# Side-chain swaps in a minibinder against a Ligilactobacillus single-stranded DNA-binding protein

The target is the single-stranded DNA-binding protein of Ligilactobacillus.

Target sequence: MNQFAGIGRLTKDVQIRQTSSGKSVGSFTLAINGYNDHTDFIRCQIWDKRADNLAKFTHKGSQIGVTGRINTGSYQDRDGKTVYTTDVVVGQFDLLDPKQDKPDPYNQQNVDDGGVNGPQTDDGQQIDIQDDDLPF

Starting binder: DYLFEELKELFAEFGVEVLEVVAEPEGSYVIYTVYYYDLKTGKILPIEIEVDEDVNDEDEIIARFYNLILRYIEASNQ

Computed backbone of the complex, before any changes:
Amino acid sequence: MNQFAGIGRLTKDVQIRQTSSGKSVGSFTLAINGYNDHTDFIRCQIWDKRADNLAKFTHKGSQIGVTGRINTGSYQDRDGKTVYTTDVVVGQFDLLDPKQDKPDPYNQQNVDDGGVNGPQTDDGQQIDIQDDDLPF
Amino acid sequence: DYLFEELKELFAEFGVEVLEVVAEPEGSYVIYTVYYYDLKTGKILPIEIEVDEDVNDEDEIIARFYNLILRYIEASNQ
Repeated sequence: MNQFAGIGRLTKDVQIRQTSSGKSVGSFTLAINGYNDHTDFIRCQIWDKRADNLAKFTHKGSQIGVTGRINTGSYQDRDGKTVYTTDVVVGQFDLLDPKQDKPDPYNQQNVDDGGVNGPQTDDGQQIDIQDDDLPF
Repeated sequence: DYLFEELKELFAEFGVEVLEVVAEPEGSYVIYTVYYYDLKTGKILPIEIEVDEDVNDEDEIIARFYNLILRYIEASNQ
């Protein structure tokens, strides 16, 4: 059995590219808070429609849940040193930030709104995840 | 070959030239290795992944190599 499951926040916007066949590949790093203020940084890759959707609905600091597989690899750096990698290939993700659930503000604001949710950008509450709170 | 040609195009955008893609069975895995020439350093370097033998999706393999070339480029501080 090879399964990863984790909840964390994006350290940067998803880096996305399209192949010549038009399929999207995405790369991102998930910051997962552990015990005693320890944070683990898990490099993730995501493919095709899921990559497009993740990039569309998330930004730096977005909280998501991820399930997928752990994969290993290696590359050599420019000094010829082998760098071994352990990464997650995303199978599914869940958007966990309340403001990114839907573009229907009328429904969302009836529920969790304590009044003005601020200066609202899509990430107005995003700021409970400050750059200071993310290791990036 | 679809895998080779896609990786060649993808890697070229980072200033590296894919020379060869090798797939070698290793028990229940296939080891894929991409050998590429880094135009900035003049070196031939490998990137390697292990793929379960029942994975037939070359696009998934491409995505994994994309992630690793990004790691290489970021570590190289370009």

The structures and binding effects described here are computed, so they are plausible estimates rather than measurements.

## Contacts around target Y75 and Q76

The first variant makes the swap L68M in binder helix 2, where the leucine rests against target T85. Predicted affinity is much higher. M68 keeps T85 and also reaches target G73, S74 and Y75, while binder E50 gains a backbone hydrogen bond to target T72. The longer, flexible side chain probably fits this strand surface more closely. This variant becomes the template, the best design so far and the basis for further swaps.

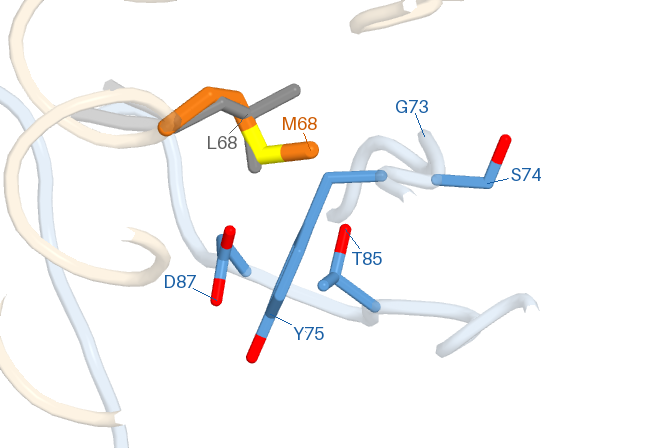
L68M beside target G73, S74, Y75, T85 and D87, with the old side chain gray, the new one orange and target residues blue. Each close-up shows one of several predicted models, with close polar atoms joined by dashes; the text follows the consensus of the predictions, so the two can differ.

P46R replaces a proline in binder strand 3 that touches target Q76 and pairs with its backbone. Predicted affinity rises, and R46 joins the template. The arginine keeps the pairing and adds hydrogen bonds to Q76. Unlike proline, it has a backbone NH and a polar side chain, which probably suit this strand edge.

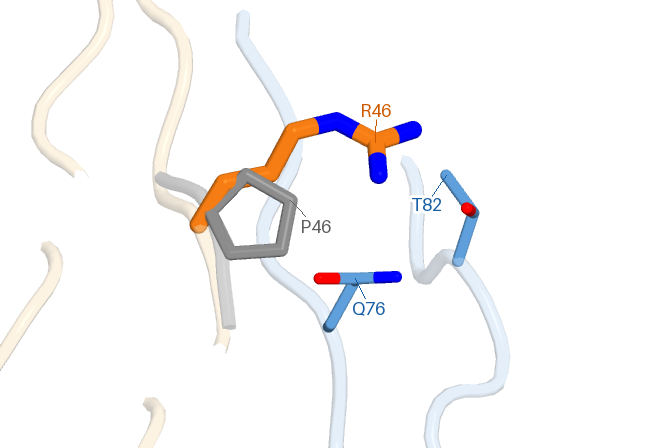
P46R with target Q76 and T82.

## Strand 3 and helix 2

The next variant combines I47Q, E48K and R64Q. On strand 3, I47 touches target Y75 and E48 pairs with the backbone of target S74; on helix 2, R64 contacts target Q45, N71 and V89 and hydrogen-bonds to the T72 backbone. The combination lowers predicted affinity. Both strand positions keep their contacts, whereas Q64 bonds to Q45 and N71 but loses V89 and T72. Its shorter reach may matter, as may the polarity of Q47.

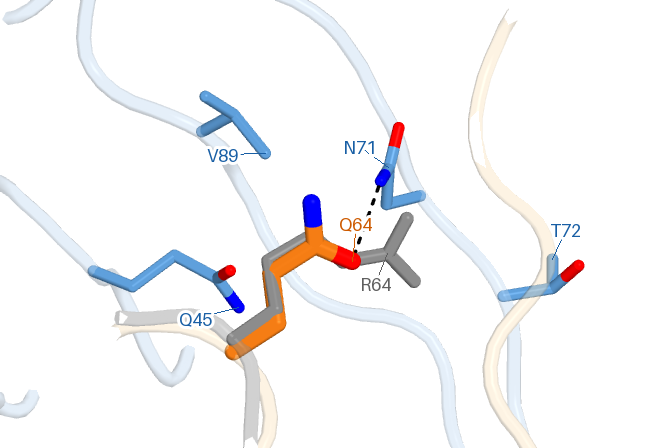
R64Q with target Q45, N71, T72 and V89.

I49L, E60Y and Y66W are tested together. Binder I49 only grazes target T72 and G73, E60 touches target W47 and forms a salt bridge with R69, and Y66 covers target Q15, R17 and V25 through S27. Predicted affinity is lower. L49 remains marginal, Y60 trades the salt bridge for a hydrogen bond to target N71, and W66 adds target I16. Binder Y2 and E6 lose contacts with target S21 and S20, suggesting that the larger rings shift the binder.

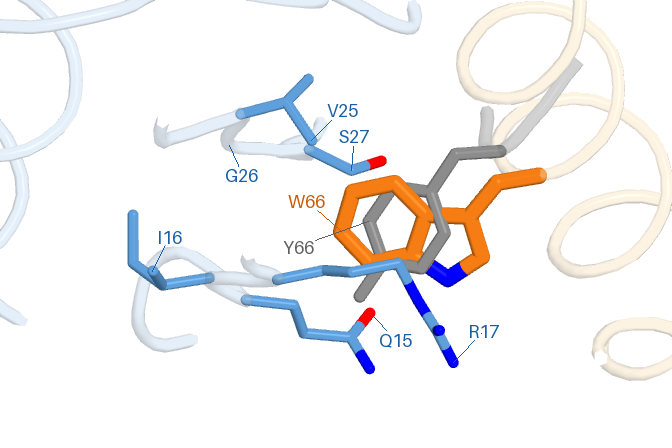
Y66W with target Q15, I16, R17, V25, G26 and S27.

E50R reverses the charge of a strand 3 residue that hydrogen-bonds to target T72, partly through backbone pairing. Predicted affinity is essentially unchanged, and the template stays. R50 only brushes target N71 and T72, so the lost bonds appear dispensable.

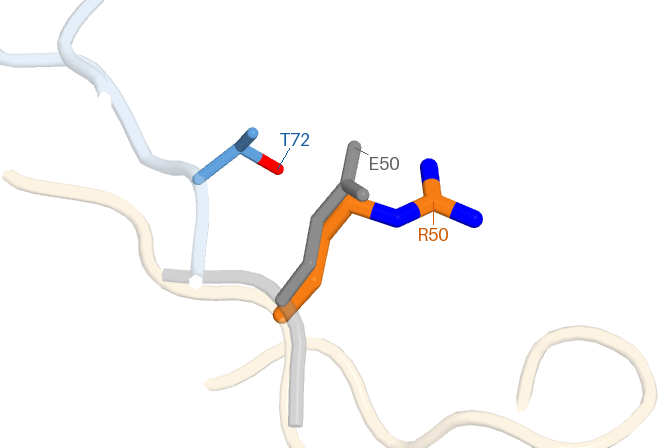
E50R with target T72.

Another variant carries E48K, E50N and R71M. Binder E48 and E50 pair with target S74 and T72, while R71 lies against target R43, Y75 and T85 and forms a salt bridge with D87. The predicted affinity stays about level, so the swaps are not kept. The strand pairing persists, and M71 retains the packing, but both its salt bridge and the bond from binder N67 to D87 disappear. Removing a positive charge beside R43 may offset those losses.

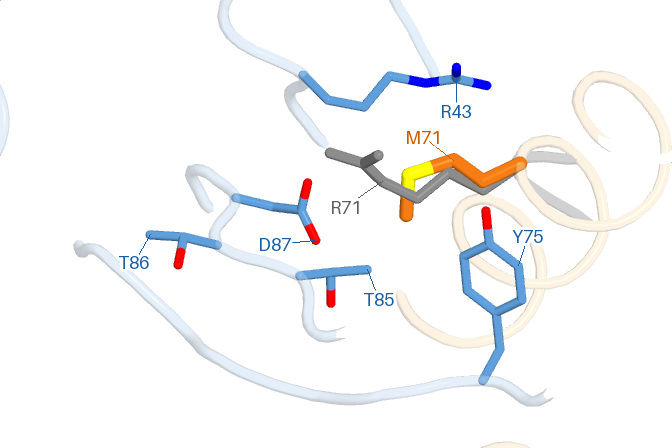
R71M with target R43, Y75, T85, T86 and D87.

I47K alone puts a charge where the binder's isoleucine meets target Y75. Predicted affinity falls sharply. K47 still touches Y75, but binder M68 loses target T85. A branched, nonpolar residue probably supports both the strand and the neighboring packing better than lysine does.

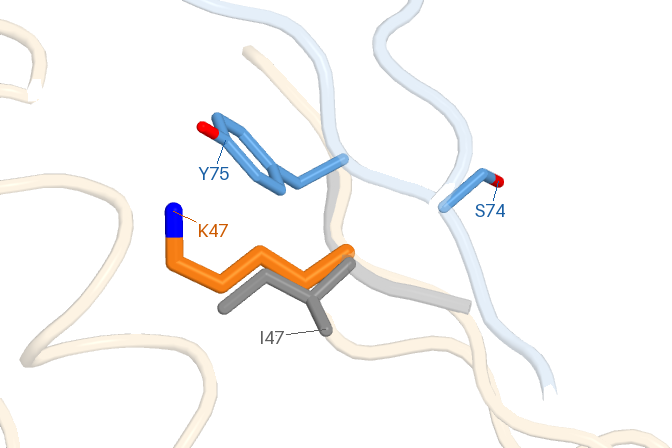
I47K with target S74 and Y75.

L70G removes a helix 2 side chain that rests on target Q15. The result is a much lower predicted affinity. G70 has no stable target contact, and binder L10 and E13 lose their packing against target R17. Glycine likely leaves a gap and weakens the helix.

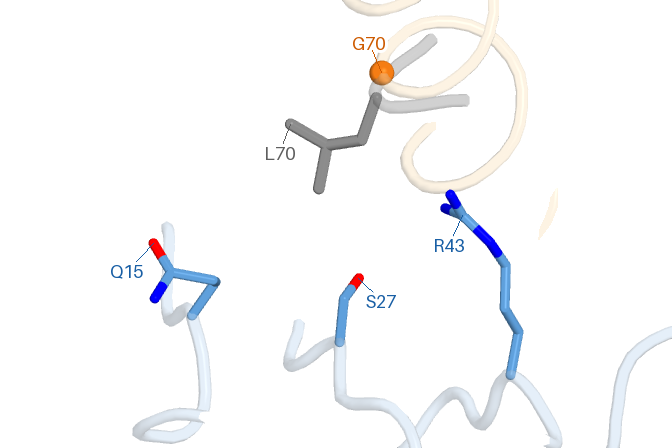
L70G with target Q15, S27 and R43.

I47V, R71G and Y72W all alter binder residues touching target Y75. R71 also meets target R43, T85 and D87, and Y72 meets target D77 and hydrogen-bonds to R78. Predicted affinity drops steeply. V47 keeps Y75, while W72 loses D77 and bonds to the target Q76 backbone instead of R78. G71 gives up the salt bridge and nearly all the packing that methionine preserved, making it a plausible cause, though no variant isolates it.

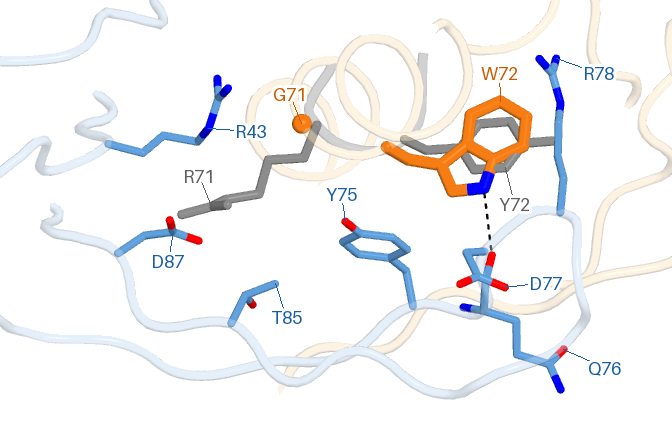
Y72W and R71G with target R43, Y75, Q76, D77, R78, T85 and D87.

## Helix 1 and other contacts

E13D, R46Q and I47Y form the next variant. In helix 1, E13 lies against target R17 and forms a salt bridge with it, while binder R46 bonds to target Q76 and I47 touches Y75. Predicted affinity is far lower. D13 keeps only the salt bridge, Q46 loses the side-chain bond to Q76, and Y47 still touches Y75. Binder E50 also loses its backbone pairing with target T72. Shorter side chains or a crowding tyrosine could be responsible.

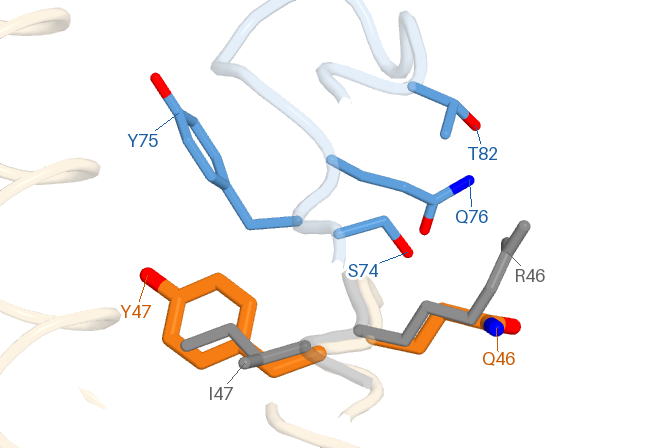
R46Q and I47Y with target S74, Y75, Q76 and T82.

D59I replaces a helix 2 aspartate that forms a salt bridge with target K23 but sits near the like-charged target D48. Predicted affinity hardly moves, and the template is retained. I59 contacts target T19, K23, V25 and W47, so nonpolar packing and relief of repulsion may roughly balance the lost salt bridge.

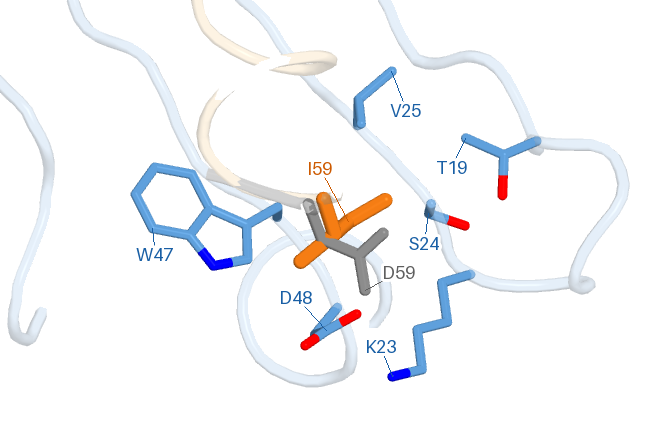
D59I with target T19, K23, S24, V25, W47 and D48.

E6T shortens a helix 1 residue that touches target T19 and hydrogen-bonds to the side chain and backbone of target S20. A large drop in predicted affinity follows. T6 makes only glancing contact with S20, apparently lacking the reach and carboxylate needed to hold this loop.

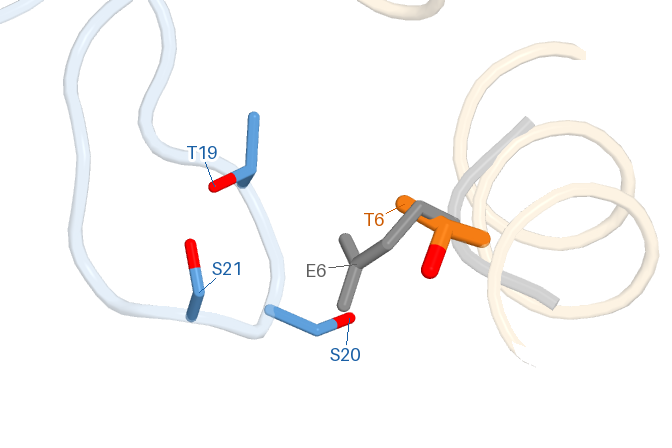
E6T with target T19, S20 and S21.

## Target loops and the strand edge

E50K again changes the binder glutamate bonded to target T72. Predicted affinity is about the same, and the swap is not adopted. K50 keeps the backbone pairing and loses the side-chain bond, consistent with a tolerant position.

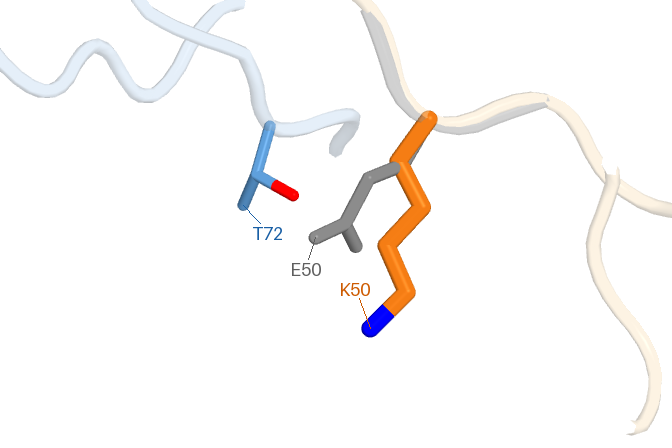
E50K with target T72.

E6W, T41I and E50K are then combined. Binder E6 holds target S20, the loop residue T41 touches target R78, and E50 bonds to target T72. This variant has much lower predicted affinity. I41 keeps R78 and K50 keeps its pairing, but W6 only skims target S20 and S21. Since E50K alone is neutral and E6T is costly, losing the glutamate's bonds to S20 is the likeliest explanation.

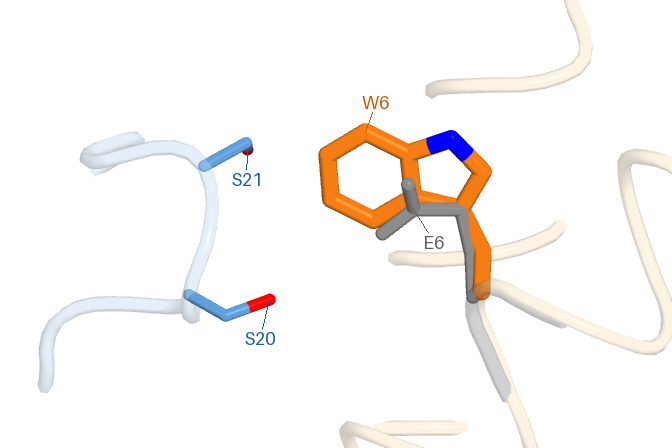
E6W with target S20 and S21, with the old binder laid onto the new pose.

T41I, E50N and D59L change the binder residues that meet target R78, T72 and K23, respectively. Predicted affinity is higher, and all three enter the template. I41 and N50 preserve the earlier contacts, while L59 exchanges the salt bridge for packing against target K23, V25, W47 and D48. Leucine may suit this partly nonpolar patch, but D59I alone is neutral, so the gain cannot be assigned to position 59 or to any single swap.

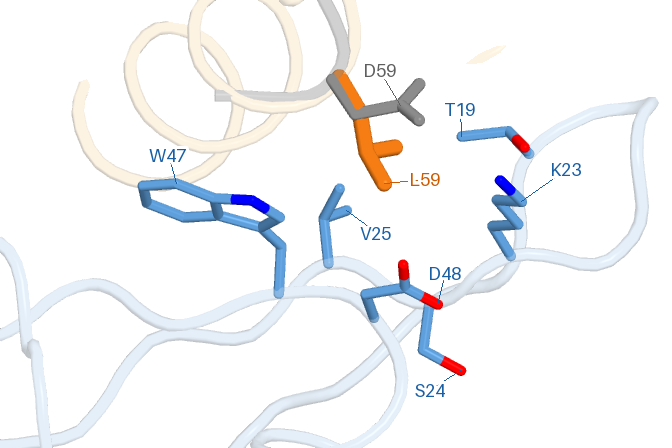
D59L with target T19, K23, S24, V25, W47 and D48.

I41F, L59M and E60R are made on this new template. Binder I41 touches target R78, L59 covers the patch around target V25 and W47, and E60 touches W47 and pairs with target R69. Predicted affinity is markedly lower. F41 keeps R78, M59 retains only K23, and R60 has no lasting target contact. Lost packing and a positive charge near R69 probably both contribute.

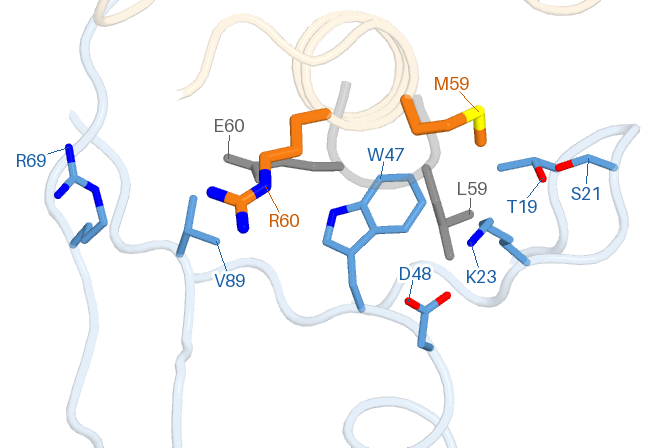
L59M and E60R with target T19, S21, K23, W47, D48, R69 and V89.

## What the target favors

The best design carries T41I, P46R, E50N, D59L and L68M. Its interface is confidently modelled, and its predicted affinity is much higher than that of the starting binder.

Final binder: DYLFEELKELFAEFGVEVLEVVAEPEGSYVIYTVYYYDLKIGKILRIEINVDEDVNDELEIIARFYNMILRYIEASNQ

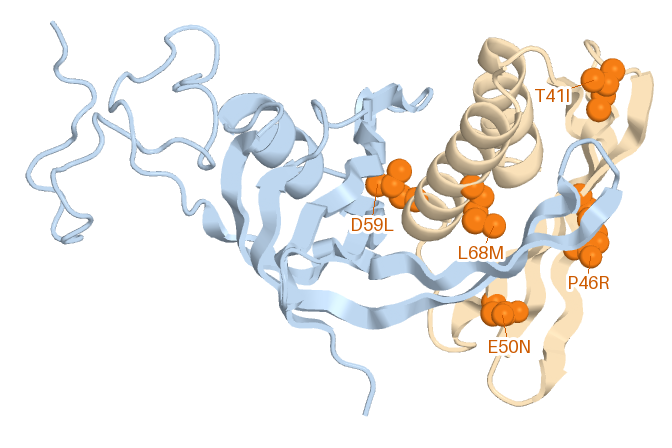
The final complex, with the target pale blue, the binder pale orange and side chains that differ from the start as orange spheres.

The predictions favor a binder strand paired with target T72, S74 and Q76, beside a helix covering the target's sheet. Single swaps support methionine at binder position 68 against target G73 through Y75 and T85, and arginine at 46 beside Q76. They also support keeping nonpolar I47 against Y75, L70 against Q15, and the long, acidic E6 at the S20 loop.

Combined swaps give weaker support for an acid at binder position 60 facing target R69, a long side chain at 64 reaching V89, and one at 71 spanning R43, Y75 and T85. Position 59 accepts leucine or isoleucine against target V25 and W47, and position 50 tolerates varied polar residues of either charge. The predictions argue against glycine in helix 2, lysine at 47, and side chains at 6 that cannot bond to S20. Every variant introducing a larger aromatic residue also has lower predicted affinity, although each carries other swaps as well.